# Nanobody design against a GIY-YIG domain protein

Target, a GIY-YIG domain-containing protein from a Dehalococcoidia bacterium: MAETPTISWAGTSGEKYLYWIYAIGTSFKAEPGNYIFAKETKPNTWAPVYIGQTGNLSERLNNHDEMPCIKRNGGTHIHAHINNAGETTRLAEERDLVSKWSPPCNG

Starting nanobody (VHH): QVQLVESGGGLVQAGGSLKVSCAASGRSISNDIVAWFRQAPGKEREFVSGITSGGSTAYADSVKGRFTISRDNTKNTVSLQMDSLKPEDTAVYYCAAVEPDDGTTLTRNSYEYWGQGTQVTVSS

The predicted pose of the binder on its target:
Amino acid sequence: MAETPTISWAGTSGEKYLYWIYAIGTSFKAEPGNYIFAKETKPNTWAPVYIGQTGNLSERLNNHDEMPCIKRNGGTHIHAHINNAGETTRLAEERDLVSKWSPPCNG
Amino acid sequence: QVQLVESGGGLVQAGGSLKVSCAASGRSISNDIVAWFRQAPGKEREFVSGITSGGSTAYADSVKGRFTISRDNTKNTVSLQMDSLKPEDTAVYYCAAVEPDDGTTLTRNSYEYWGQGTQVTVSS
């Protein structure tokens, strides 16, 4: 890959968050973070399918309980970033994004 | 007219530290993603680090744990603190900025504004 892919997602607040793009099935380190299961609606353009946060990306993303909904809605990738700013901050980011995007599997 | 100007490059011994800064004029970069890229002779320009308007950061694996990106919107600047420098970090460092479309992949072709670059040389 000649370029490392990132993506920006804005929430209802207008705050923009930077995520790395990974395929579903990627192994993650046991780090806290925010994540988005996403589908590519056309080349390089994405829609979120599920938005979440966790204290442990490795644990949460290994066996996500919404995976059946994610697959039904065409999710193929996980956008994620490590977030060591604490659970309150991770939850605020999640809520900000869910409010804006209303992903089909959040609910 | 929008200009990005890098400063703070120079020669440093391996294991040393250096801070490069990117100052913007002609527009506020407070709503932009700002990123540092670097280019060594004979190599492609590669992503080093990026920071969003809200302070969310990303780092290339090769610099993670050694480099820290920060922004100061009151000075309309973004900085990259580079610690534990290695000869492999020798490159011209460029800052770049864009107000991105949400949900669209960012590559180096996504960035609208570029600085002229600042040379960082790490001697062994």

The site centres on target strand residues T6 to A10 and K16 to I21, with E3, P5, N44, W46 and the helical K100 and W101 alongside. The nanobody's CDR3 runs along the first stretch, while CDR2 and framework residue F47 meet the second. Both chains are numbered sequentially, with no antibody scheme.

All structures and outcomes here are computed, and none is measured. Each variant makes one swap in the template, the best nanobody so far.

Variant 1. T107W in CDR3 is expected to enhance affinity greatly. The threonine only grazes target E3, whereas the tryptophan packs against E3 and P5 and hydrogen-bonds to N44. Its broad ring, with an NH donor, probably covers surface that threonine cannot reach. This becomes the template.

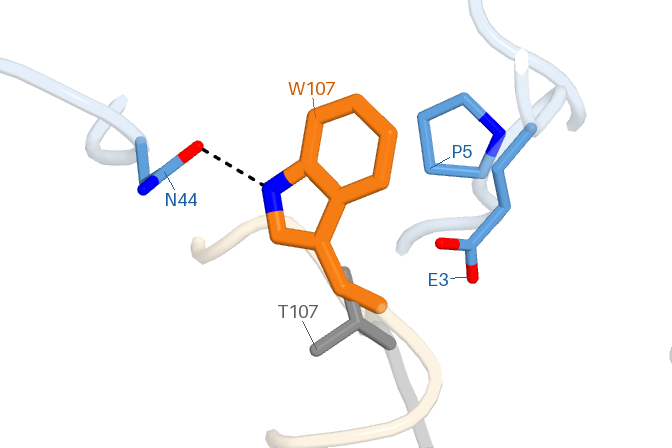
T107W near target E3, P5 and N44, with the old side chain in gray, the new one in orange and target residues in blue. Here and below, any dashes link polar atoms that lie close in one sampled model; the discussion ignores those that don't recur across predictions.

Variant 2. With T105V in CDR3, predicted affinity falls sharply. The threonine lies against target P5, I21 and N44 and hydrogen-bonds to N44 and W46. Valine has a similar shape but no hydroxyl, and the variant finds no reliable pose. This template seems to depend on those polar links, and it keeps T105.

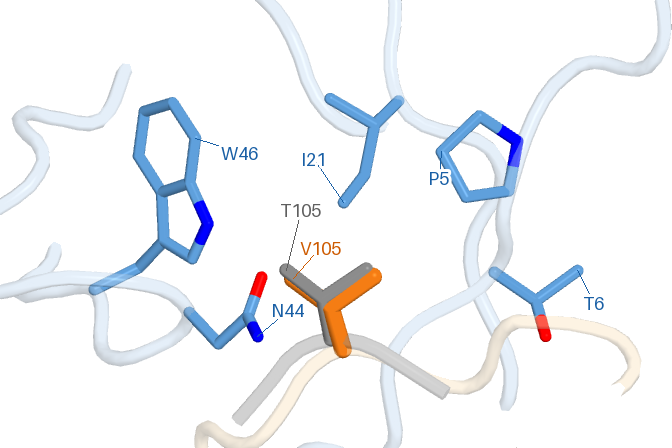
T105V with target P5, T6, I21, N44 and W46.

Variant 3. D102L in CDR3 is expected to hurt badly. The aspartate rests on target A10 and W101, and with leucine the complex cannot be modelled with confidence. Target K100, its salt-bridge partner in the starting design, may favor an acid here. D102 stays.

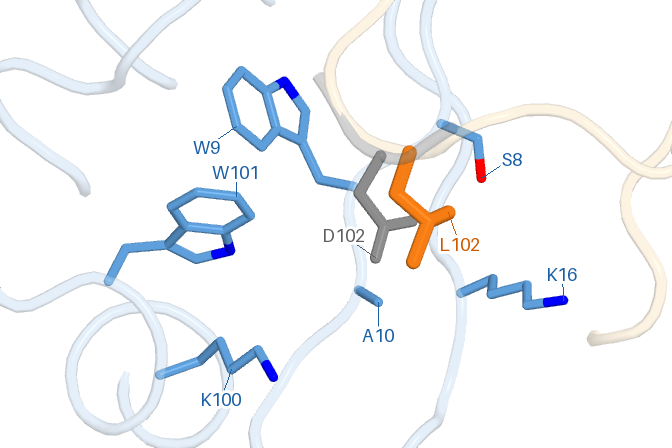
D102L among target S8, W9, A10, K16, K100 and W101.

Variant 4. N31W in CDR1 underperforms in silico and is dropped. The asparagine only brushes target K16, and the tryptophan makes no lasting contact. The added bulk gains nothing, though the contacts do not explain the decline.

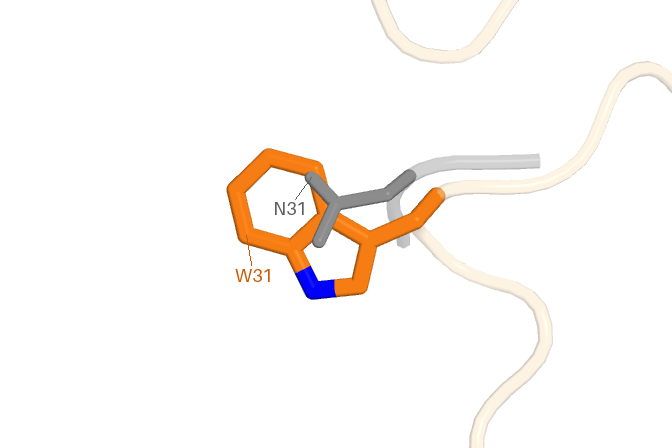
N31W, with no target residue close enough to draw.

Variant 5. The CDR3 swap P100E is predicted to bind far more weakly. Proline packs on target S8, while glutamate hydrogen-bonds to S8 and both packs and forms a salt bridge with target K16. These contacts look favorable, so the cost may lie in losing proline's restraint on the loop. The template is unchanged.

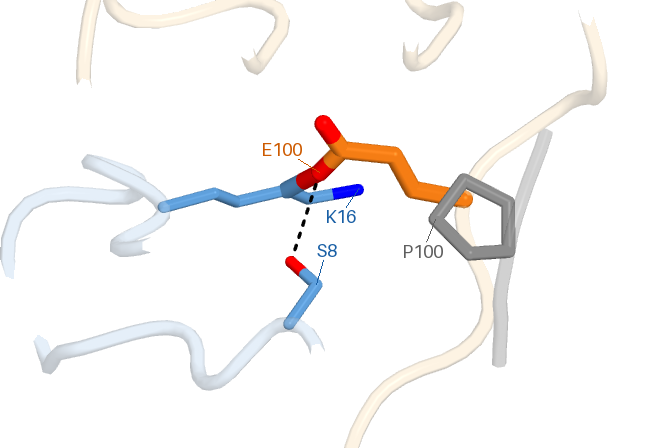
P100E beside target S8 and K16.

Variant 6. Predicted affinity rises with G103V in CDR3. Glycine makes backbone hydrogen bonds to target S8 and W46. Valine trades these for packing on I7, W9 and W101, a hydrophobic patch that plausibly suits its branched side chain. Nearby, binder P100 gains contact with target K16, and D102 adds a backbone bond to A10 and packing on target K100. Binder T105 loses its packing on I21 and N44 and its backbone-to-backbone bond with N44. This is the new template.

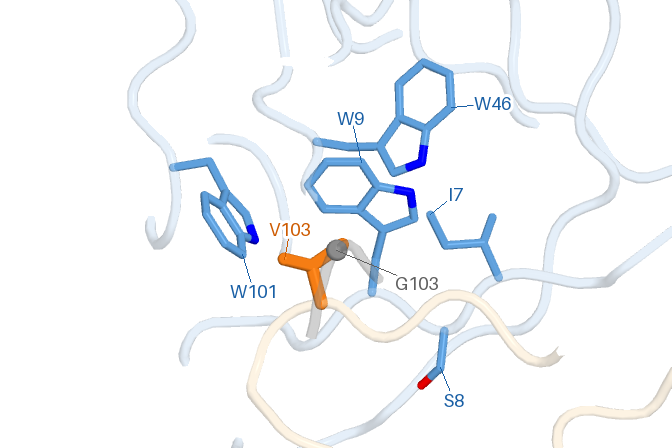
G103V with target I7, S8, W9, W46 and W101.

Variant 7. T52S in CDR2 is expected to reduce affinity substantially. Serine keeps the packing on target K16 and the hydrogen bond to its backbone, but loses L18, which suggests that threonine's methyl group matters. CDR3 changes too: T105 trades a hydrogen bond to target N44 for packing, P100 leaves K16, and R108 loses its salt bridge to E3. T52 is retained.

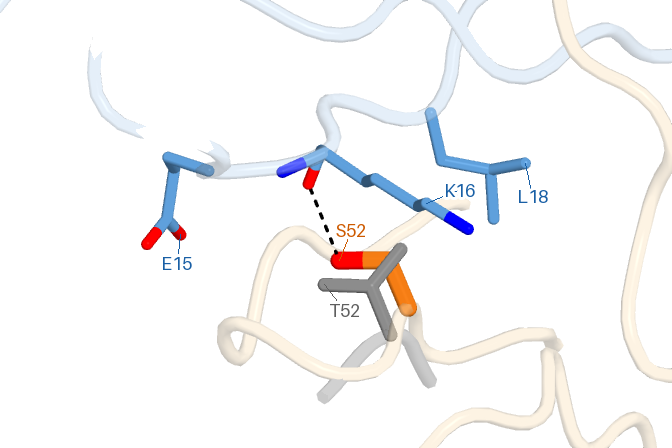
T52S beside target E15, K16 and L18.

Variant 8. T105V, now in the template carrying V103, outperforms it in silico. Threonine packs on target P5 and hydrogen-bonds to W46 and the N44 backbone, while valine makes nonpolar contact with P5, I7 and N44. Only position 103 differs from variant 2, so it decides how this swap fares. V103 probably reseats the loop so that the hydroxyl becomes dispensable. V105 is carried forward.

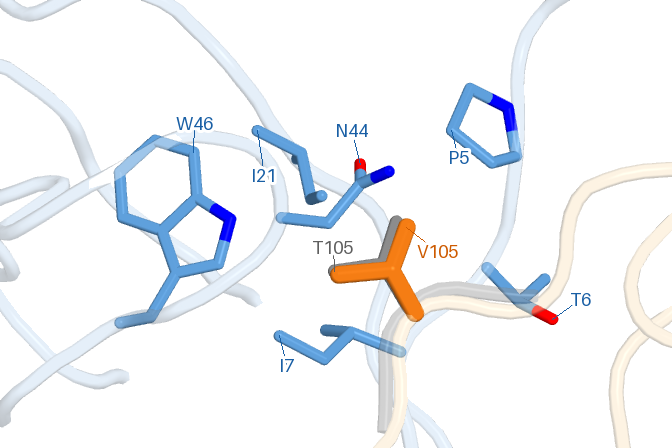
T105V with target P5, T6, I7, I21, N44 and W46.

Variant 9. Predicted affinity falls steeply with L106G in CDR3. Leucine's backbone hydrogen-bonds to that of target T6, and the glycine variant has no dependable pose. Glycine could form the same bond, but its flexibility may unsettle the pairing. The template keeps leucine.

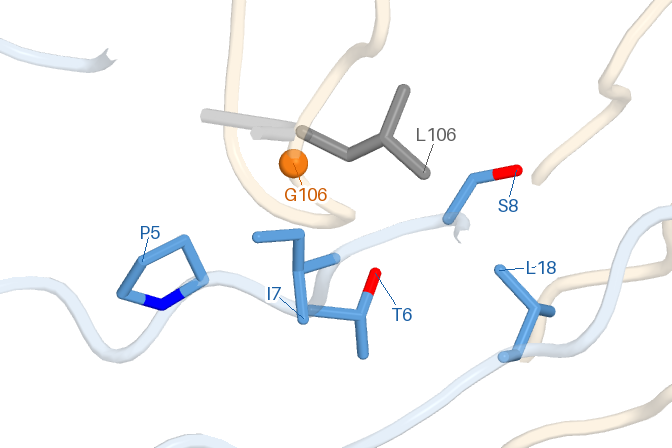
L106G overlaid on the template's pose, near target P5, T6, I7, S8 and L18.

Variant 10. W107T restores the original CDR3 residue and is predicted to bind much more weakly. Tryptophan's packing on target E3, P5 and N44 and its hydrogen bond to N44 give way to a glancing contact with P5. Binder F47 also loses target T6, and V105 loses P5, so the ring appears to steady the wider interface. W107 remains.

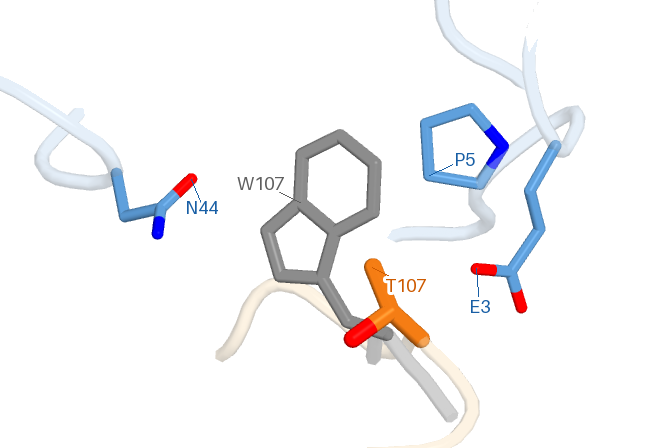
W107T near target E3, P5 and N44.

Variant 11. S56N in CDR2 leaves predicted affinity about level. Both residues pack on target Y17, but the hydrogen bond moves from the backbone of L18 to that of K16, and binder A58 loses contact with W20. Either small polar side chain seems able to serve this strand. The template keeps serine.

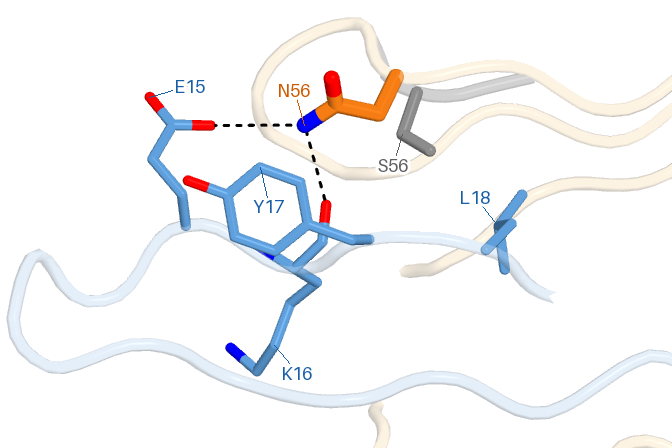
S56N alongside target E15, K16, Y17 and L18.

Variant 12. A58P in CDR2 underperforms by a wide margin in silico. Proline packs on target L18 and W20 as alanine does, and binder S56 even gains packing on L18. The contacts do not account for the loss, though proline's rigid ring and missing backbone NH may strain the nanobody. A58 stays.

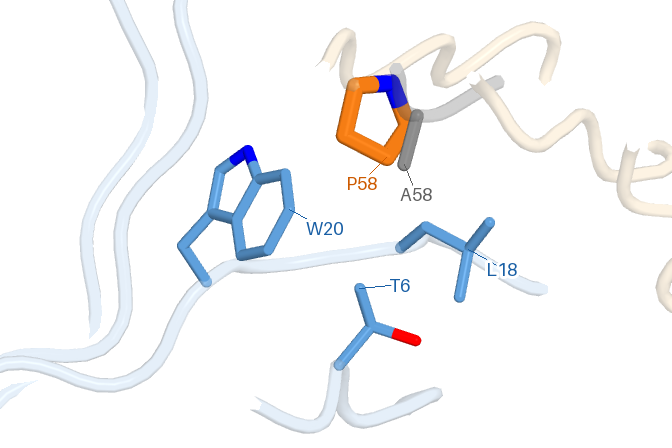
A58P with target T6, L18 and W20.

Variant 13. S56W in CDR2 is expected to hurt considerably and is not kept. Tryptophan still packs on target Y17, adds packing on E15 and H81, and hydrogen-bonds to E15, but serine's bond to the L18 backbone disappears. Unlike asparagine, it finds no substitute on the target backbone, perhaps because it is too bulky.

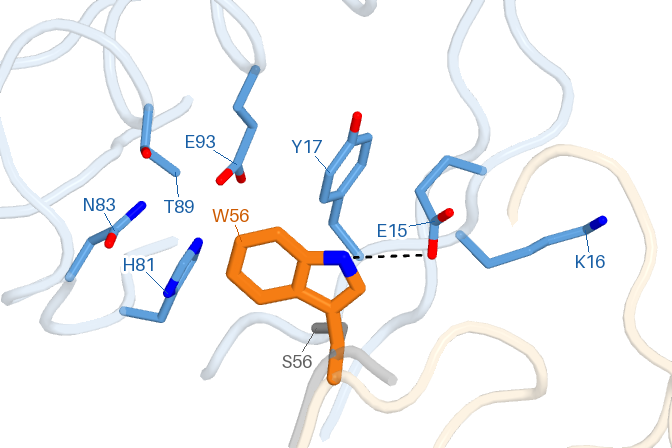
S56W with surrounding target residues, including E15, Y17 and H81.

Variant 14. With D102I in CDR3, the nanobody is predicted to bind far more weakly. In this template the aspartate packs on target A10, K100 and W101, pairs backbones with A10 and forms a salt bridge with K100. Isoleucine, like leucine before it, yields no trustworthy pose, again pointing to a need for charge or polarity. D102 is retained.

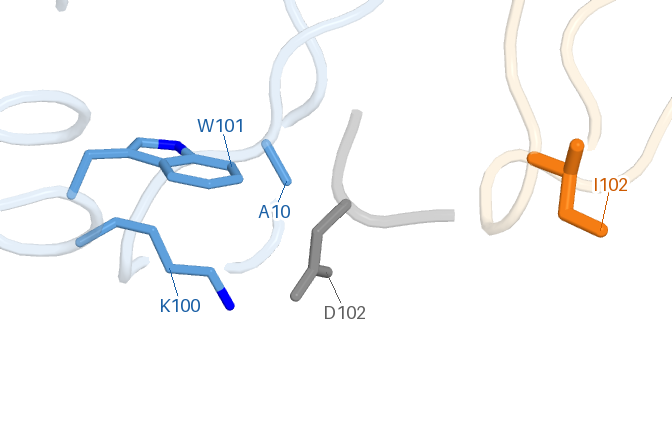
D102I overlaid on the template's pose, near target A10, K100 and W101.

Variant 15. Y59F in CDR2 makes no appreciable difference to predicted affinity. Both rings only skim target W20, so the hydroxyl probably contributes little. The template keeps tyrosine.

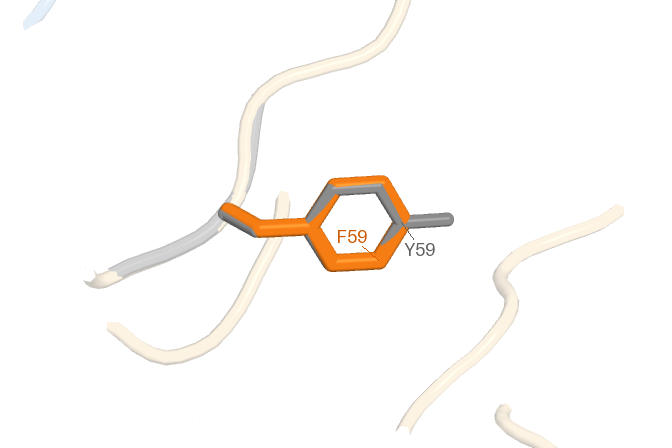
Y59F, with no target residue near enough to show.

Variant 16. L106N in CDR3 is expected to reduce affinity severely. As with glycine, no convincing pose emerges to replace the one with leucine bonded to the target T6 backbone. Both replacements are less hydrophobic and less suited to an extended backbone, which may explain the shared result. L106 stays.

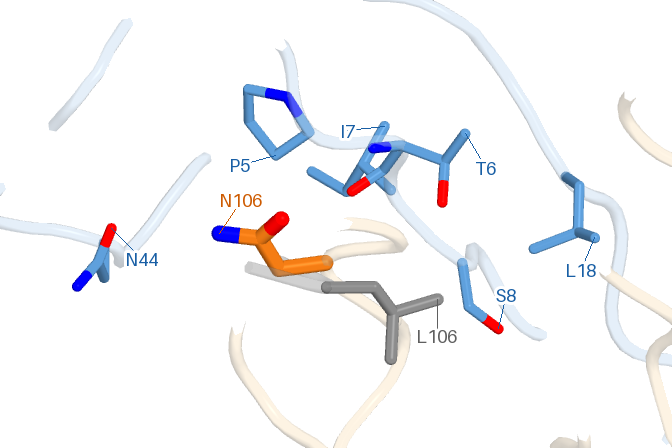
L106N overlaid on the template's pose, near target P5, T6, I7, S8, L18 and N44.

Variant 17. Predicted affinity drops heavily with D101Y in CDR3. The aspartate has only marginal contact with target K16, yet the tyrosine variant cannot be placed with confidence. Direct contacts do not explain this, and an effect on loop shape is one possibility. The swap is dropped.

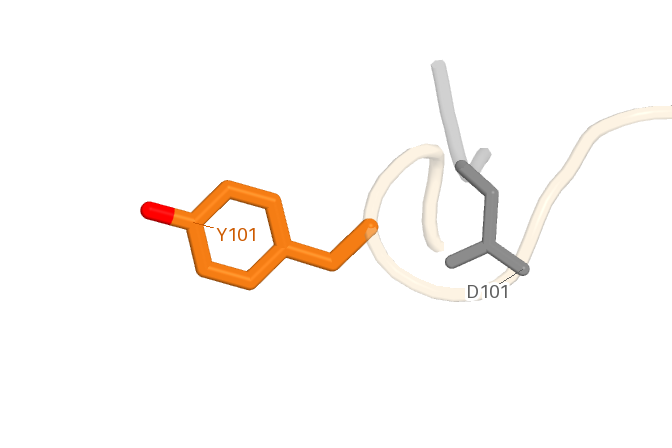
D101Y overlaid on the template's pose, with no target residue close enough to draw.

The best design overall is variant 8, carrying T107W, G103V and T105V. It is predicted to bind far more tightly than the starting nanobody, with a confidently modelled interface.

Final nanobody: QVQLVESGGGLVQAGGSLKVSCAASGRSISNDIVAWFRQAPGKEREFVSGITSGGSTAYADSVKGRFTISRDNTKNTVSLQMDSLKPEDTAVYYCAAVEPDDVTVLWRNSYEYWGQGTQVTVSS

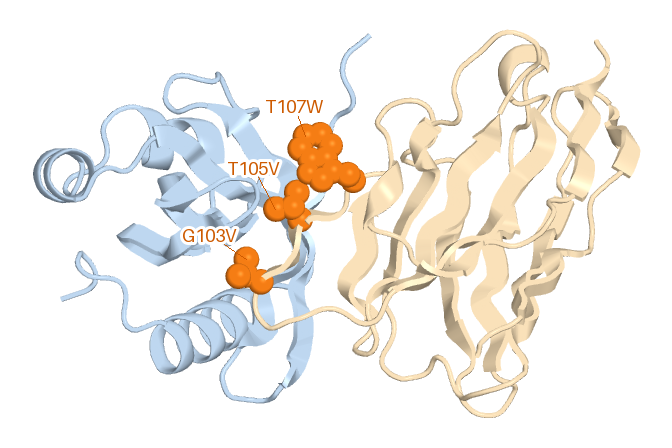
The final complex, with the target in pale blue, the nanobody in pale orange and the side chains that differ from the start as orange spheres.

Against this target, the predictions favor a CDR3 that pairs backbones with the strand, through binder D102, T104 and L106 to target A10, S8 and T6. Along that run they favor aspartate at 102 facing target K100, valine at 103 against I7, W9 and W101, and tryptophan at 107 over E3, P5 and N44. Valine at 105 is preferred once V103 is present, and binder R108 adds a salt bridge to target E3.

On the other stretch, the models favor threonine at binder position 52 against target K16 and L18, and a small polar residue at 56 that can reach the target backbone. Binder A58 and F47 cover target W20.

The predictions argue against aliphatic residues at binder position 102, glycine or asparagine at 106, serine at 52, proline at 58 and tryptophan at 31 or 56. Binder P100 and D101 also appear best left alone, despite their modest contacts.